# Designing a minibinder for a bacterial hemerythrin-like domain-containing protein

Target sequence: MTGLTWNRIKHDVKVDKMNEQHKLLFNILDSLYKVMENKDDRNALVKIINDLITYSKQHLTTEEALLEKYDYPELAEQKEQHKLFIAKIEEFKEDFRKNHFMLHFNMAIFLKTWISNHIEVLDKKYSQFLNDRGVF

Starting binder, 70 residues: SFIADVRFMYRLLKRYPERFRKEAVKDVAKFVKESGLSEEVKKDFDKFIDYVKEGKYEEALEILKNLLKN

In silico complex, binder last:
């Protein structure tokens, strides 16, 4: 099993809305690998970049608002990691404009690393905190 | 996955060898540094990068092909 498939053991943060939104990122990553196999599909790459922008606006904002509502003590770390994610998306937009040769590859590596370091580790830390407060 | 990443490199190098040499070597080096690969695989990528820099594209492609078999 690759790290590209949403896996309950690794990725369940015990909050349904967050799990649903995290699954969107896995779909984006799958689409990116499909684009990487098609060689010349710049329109599909634009769609993937736009999907990442939409993901960041909807999911990261929703996650931060939820954690802020319940005064999650490690919210600052979450926000800092989210700033890095957004900065990386801005880099990808610039690299796309410049027709950067390795853009697809760099995006795929970044997203896999984000899933492994953020979702599998950092996001799971808020599971018990939110569940104790009635958020599932 | 690693296999999908190597397959992508293989296709890019095969299709665009000169552009790969000019524009991809730094990104590959970063991938190798950051991916938690075994020392044997890292040595294979070091040799791959050297072949690409030298314009020895068929030798570089063979390294990737062997990585795809494992």

The target site is largely hydrophobic: Y33 and M36 on one helix, F105 and I109 on another, and F101 and M102 in a loop. Polar target residues, including N99, N106, K112 and T113, lie alongside. All structures and binding effects described here are computed predictions, not measurements.

## Round 1: F8Y + D27L

Binder F8, in helix 1, rests against target M36, H104 and F105. Binder D27, in helix 2, touches target M102 and hydrogen-bonds to N106. Does F8Y + D27L enhance binding?

Result: Yes, predicted binding improves, and this becomes the current lead. Y8 hydrogen-bonds to target D40, while L27 trades its hydrogen bond for packing across target M102, F105, N106 and I109. Leucine probably suits this oily patch better than a carboxylate, though either substitution could be responsible.

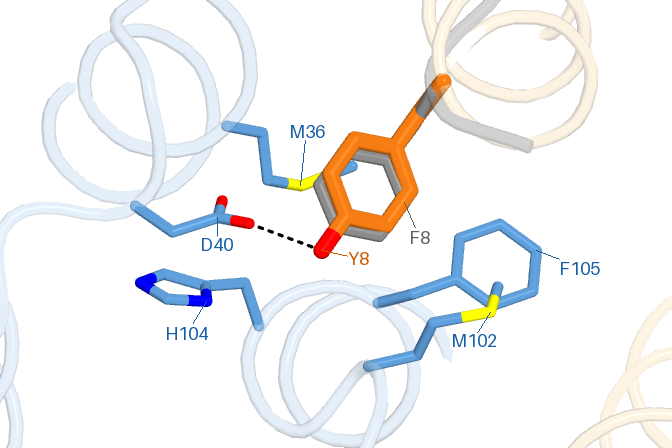
F8Y near target M36, D40 and F105, with the old side chain gray, the new orange and target residues blue. These views use one predicted model apiece and draw its polar contacts as dashes; the discussion ignores those that don't recur across predictions.

## Round 2: A4V + L12R

In binder helix 1, A4 touches target Y33, and L12 meets target F101 and M102. So if we introduce A4V + L12R, does binding go down?

Result: Yes, predicted binding drops sharply, and the lead stands. V4 sits against target M36 and E37, and R12 forms a salt bridge with target D40. Placing a charge beside target F101 may cost more than that bridge repays.

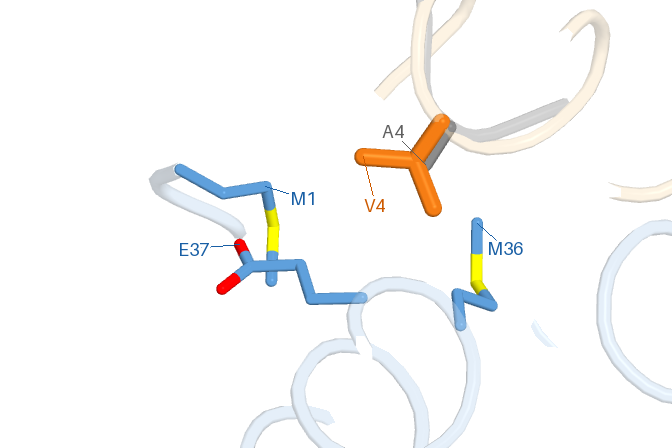
A4V near target M1, M36 and E37, with the old binder overlaid on the new pose.

## Round 3: A24G + S35M

Binder A24, in helix 2, touches target F101, while the binder's loop residue S35 has no steady partner. Does A24G + S35M damage binding?

Result: It doesn't; predicted binding improves, and both substitutions join the lead. G24 only grazes target F101 and M102, but M35 reaches target I109 and K112. Extending the nonpolar surface is the likelier explanation.

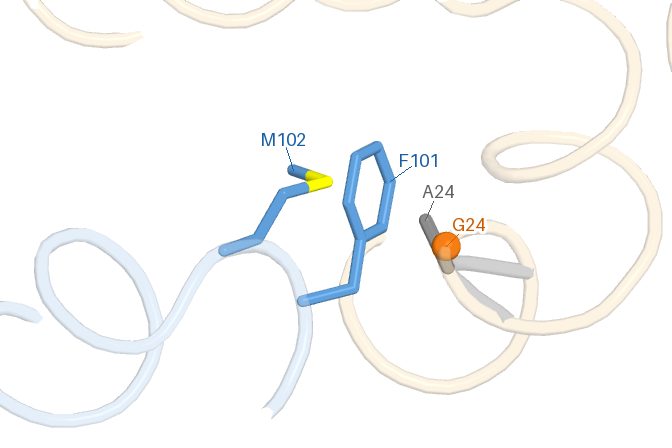
A24G beside target F101 and M102.

## Round 4: E23P + L27Q

In binder helix 2, E23 leans on target F101, and L27 covers target M102, F105 and N106. Would E23P + L27Q be worth keeping?

Result: No, predicted binding declines steeply. Both positions keep their neighbors, but binder R19 loses its hydrogen bond to the target N99 backbone. Proline may distort the helix, and glutamine may be too polar for this patch.

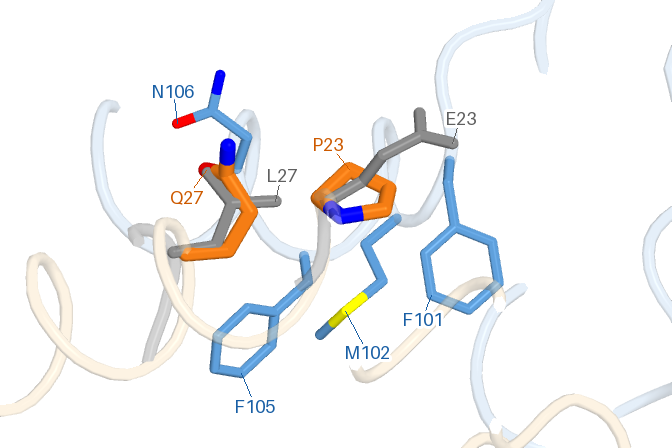
L27Q and E23P with target F101, M102, F105 and N106.

## Round 5: R11E + F31L

Binder R11, in helix 1, hydrogen-bonds to the target M36 backbone, and F31, in helix 2, contacts target F105 and I109. Does R11E + F31L enhance binding?

Result: No, it reduces predicted binding. E11 makes no lasting contact, while L31 keeps the same partners. Glutamate cannot donate arginine's hydrogen bond, and leucine may fill the space less fully than a ring.

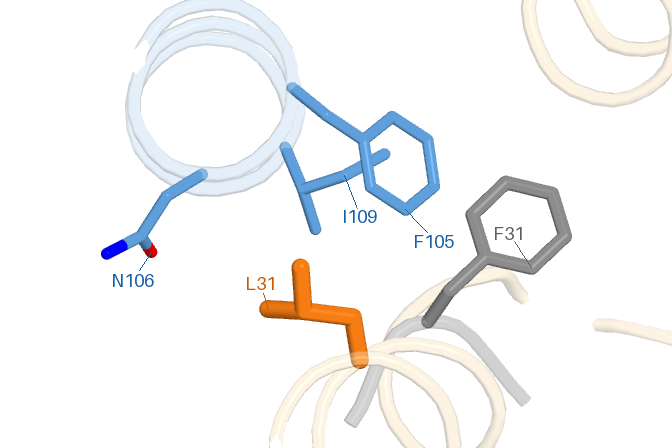
F31L with target F105, N106 and I109.

## Round 6: D5S + Y8K + R19E + F20Y

In binder helix 1, D5 bonds to target Y33 and K112, and Y8 touches target M36, M102 and F105. In helix 2, R19 and F20 meet target F101. If we introduce all four substitutions, does binding go down?

Result: Yes, predicted binding plunges, and no reliable bound arrangement emerges. Losing D5's salt bridge or putting lysine among hydrophobic residues could contribute, but the effects cannot be separated.

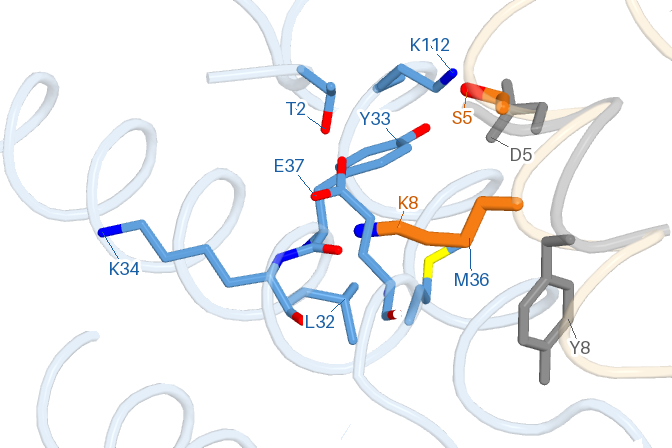
Y8K and D5S overlaid on the earlier pose, near target Y33, M36 and K112.

## Round 7: D5L + R11Q + V28L + K30E

Binder D5, R11 and K30 hydrogen-bond to target Y33, M36 and N106, respectively. Binder V28, in helix 2, has no regular target contact. Does this combination damage binding?

Result: It does; predicted binding suffers badly, and the binder's placement becomes uncertain. Disturbing several polar anchors together is a plausible cause.

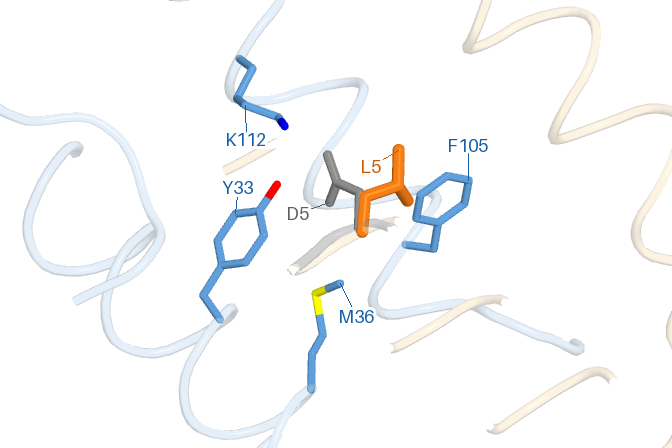
D5L overlaid on the earlier pose, near target Y33, F105 and K112.

## Round 8: S1Q + Y8R + R19E + F31E

Binder S1, at the chain's tip, meets target T2 and G3. Binder Y8 and F31 touch target F105, and R19 bonds to target N99. Would these replacements be worth keeping?

Result: No, predicted binding declines greatly, with no dependable pose. Swapping aromatic rings for charges probably leaves the hydrophobic surface poorly matched.

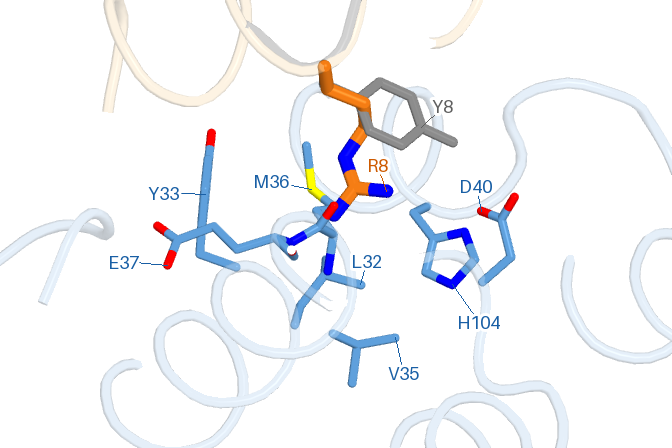
Y8R overlaid on the earlier pose, near target M36, E37 and D40.

## Round 9: R19V + E23L

Binder R19 and E23 both lie against target F101, with R19 also bonding to the target N99 backbone. Does R19V + E23L enhance binding?

Result: No, it greatly reduces predicted binding, and the binder cannot be placed with confidence. Valine cannot make arginine's hydrogen bond and is less at home in helices, which may outweigh any added hydrophobicity.

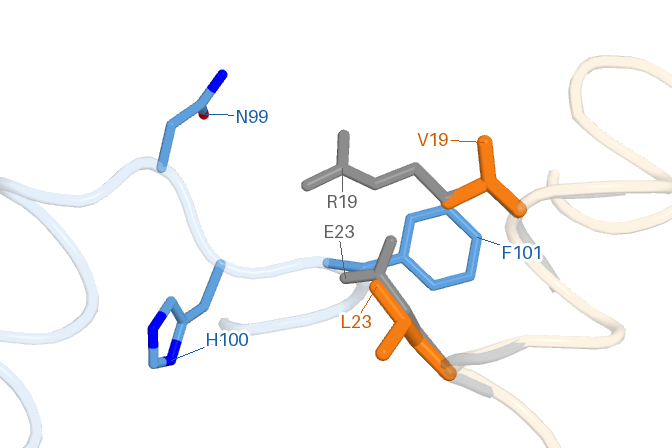
R19V and E23L overlaid on the earlier pose, near target N99, H100 and F101.

## Round 10: R19E + F20Y

Binder R19 holds the target loop at N99 and F101, while F20 touches target F101 and M102. So if we introduce just R19E + F20Y, does binding go down?

Result: Yes, predicted binding falls heavily, leaving no trustworthy complex. This pair therefore suffices without round 6's other substitutions. Glutamate facing a backbone carbonyl is the likelier problem, although tyrosine's hydroxyl could contribute.

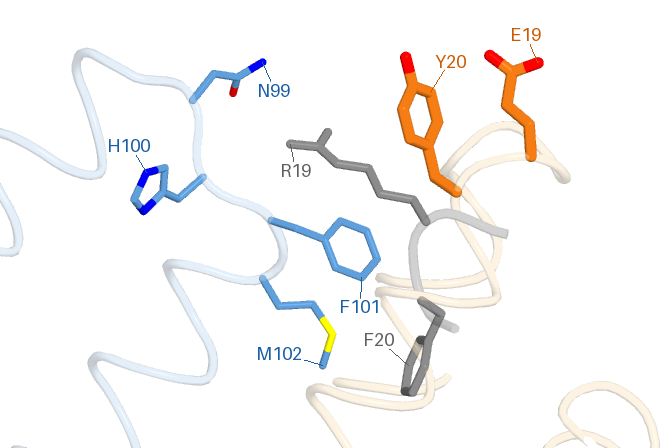
F20Y and R19E overlaid on the earlier pose, near target N99, F101 and M102.

## Round 11: L12M + R19Y + F20Y + E34M

Binder L12, R19 and F20 gather around target F101. Binder E34, in helix 2, touches target I109 and hydrogen-bonds to T113. Does replacing these four damage binding?

Result: It does; predicted binding suffers. Packing persists and binder Y8 bonds to target D40, but the hydrogen bonds to target N99 and T113 disappear, perhaps explaining the decline. F20Y is compatible with a defined pose here, which casts further suspicion on R19E in round 10.

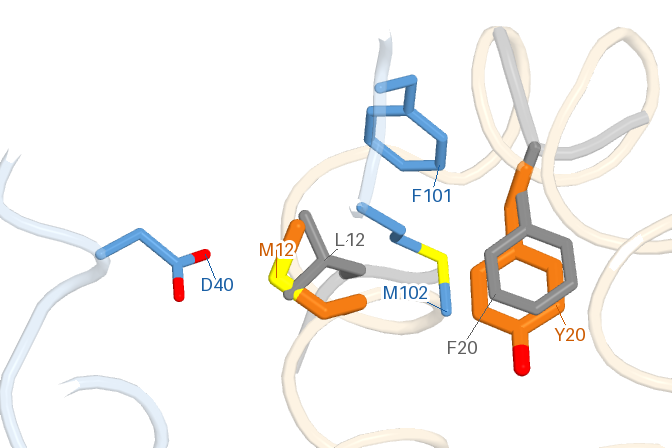
L12M and F20Y with target D40, F101 and M102.

## Round 12: Y8R + R19E + F20Y + M35T

Binder Y8 contacts target M36, M102 and F105; R19 and F20 meet target F101; and M35 reaches target I109 and K112. Would this set be worth adopting?

Result: No, predicted binding declines severely, without a credible pose. R19E + F20Y already does this alone, so we learn little about the other two substitutions.

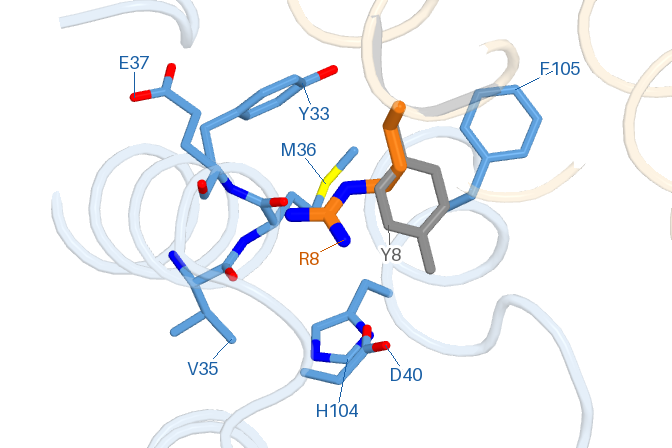
Y8R overlaid on the earlier pose, near target M36, D40 and F105.

## Round 13: Y8Q + K30M

Binder Y8 spans target M36, M102 and F105. Binder K30, in helix 2, bonds to target N106 and touches I109, but sits near the similarly charged target K88. Does Y8Q + K30M enhance binding?

Result: No, it reduces predicted binding. Q8 retains only target M36, and M30 only target I109. Lost ring packing and hydrogen bonding probably outweigh any relief from charge repulsion.

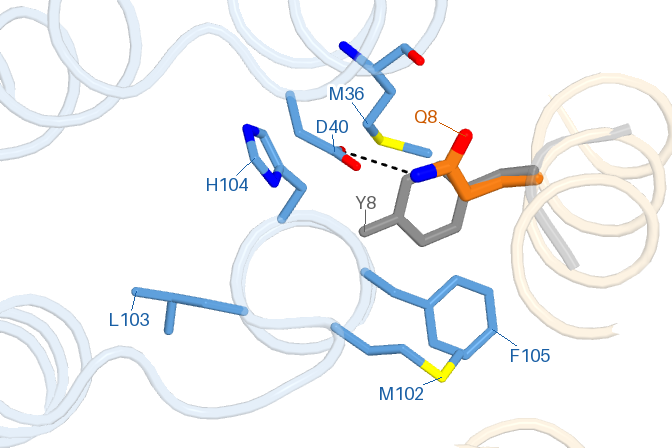
Y8Q with target M36, M102 and F105.

## Round 14: A4V + L12H + F45L + Y51L

Binder A4 touches target Y33, and L12 touches target F101. F45 and Y51, in binder helix 3, make no consistent target contact. If we introduce all four substitutions, does binding go down?

Result: No, predicted binding goes up, and this becomes the current lead. V4 contacts target Y33 and E37, and H12 meets target F101 and M102. Fuller packing may help, though contacts cannot explain any effect from helix 3. A4V also appears in round 2, suggesting that charged R12 is the difficulty there, whereas a mostly neutral histidine fits.

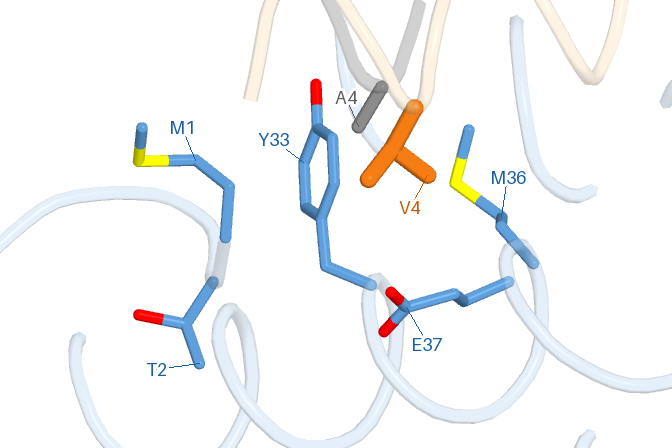
A4V with target Y33, M36 and E37.

## Round 15: E23Y + M35I

Binder E23 rests on target F101, and M35 on target I109 and K112. Does E23Y + M35I damage binding?

Result: It doesn't; predicted binding is about the same, and the current lead stays. Both new side chains keep the old partners, suggesting some tolerance here, although opposing effects could cancel.

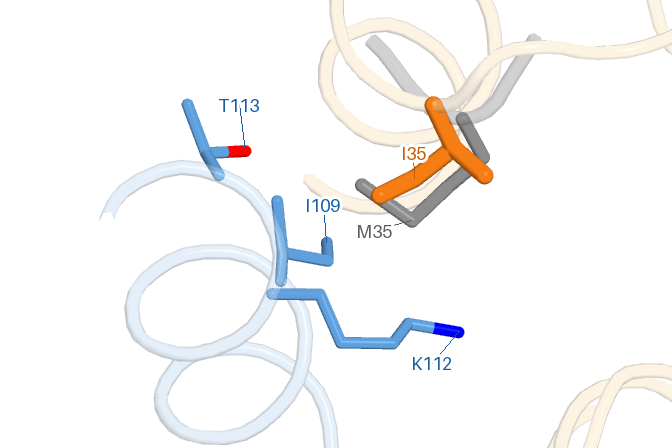
M35I with target I109, K112 and T113.

## Round 16: Y8R + H12Y + G24L + F31A

Binder Y8 and F31 contact target F105. Binder H12 lies against target F101 and M102, which G24 just brushes. Would these replacements be worth keeping?

Result: No, predicted binding declines sharply, and the pose is unresolved. Removing the rings at 8 and 31 probably weakens the central packing, and L24 may crowd the target loop.

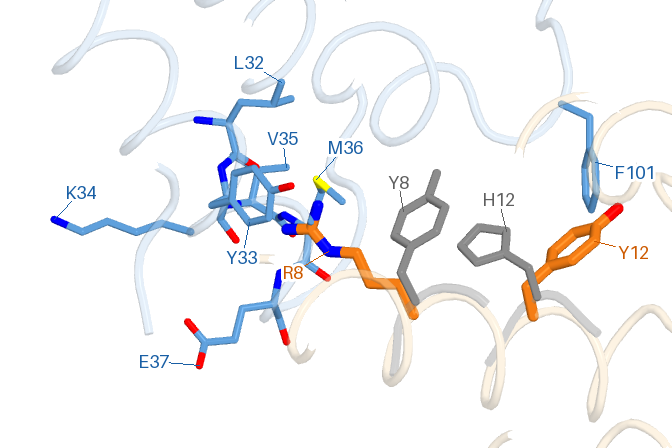
Y8R and H12Y overlaid on the earlier pose, near target Y33, M36 and F101.

## What this target wants

The best design comes from round 14. It carries A4V + F8Y + L12H + A24G + D27L + S35M + F45L + Y51L and is predicted to bind far better than the start, with a confidently modeled interface.

Final sequence: SFIVDVRYMYRHLKRYPERFRKEGVKLVAKFVKEMGLSEEVKKDLDKFIDLVKEGKYEEALEILKNLLKN

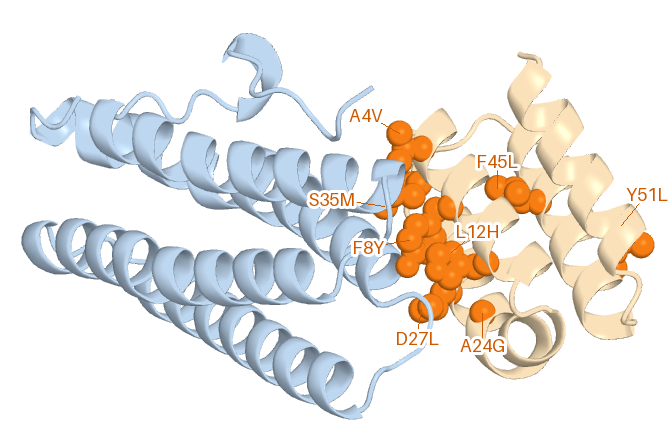
The final complex, with the target pale blue, the binder pale orange and side chains differing from the start as orange spheres.

The predictions favor a continuous hydrophobic face over target M36, F101, M102, F105 and I109. On the binder, that means aromatic rings at 8, 20 and 31, leucine at 27, and a nonpolar side chain such as methionine at 35. Valine at 4, histidine at 12 and a small residue at 24 fit alongside.

They also favor keeping the polar anchors: binder D5 with target Y33 and K112, binder R11 and R19 with the target backbone at M36 and N99, and binder K30 and E34 with target N106 and T113.

Because substitutions come in groups, individual preferences remain inferences. With that caution, the predictions argue against charges at binder positions 8, 12 and 31, proline within helix 2, a polar residue at 27, and replacing R19.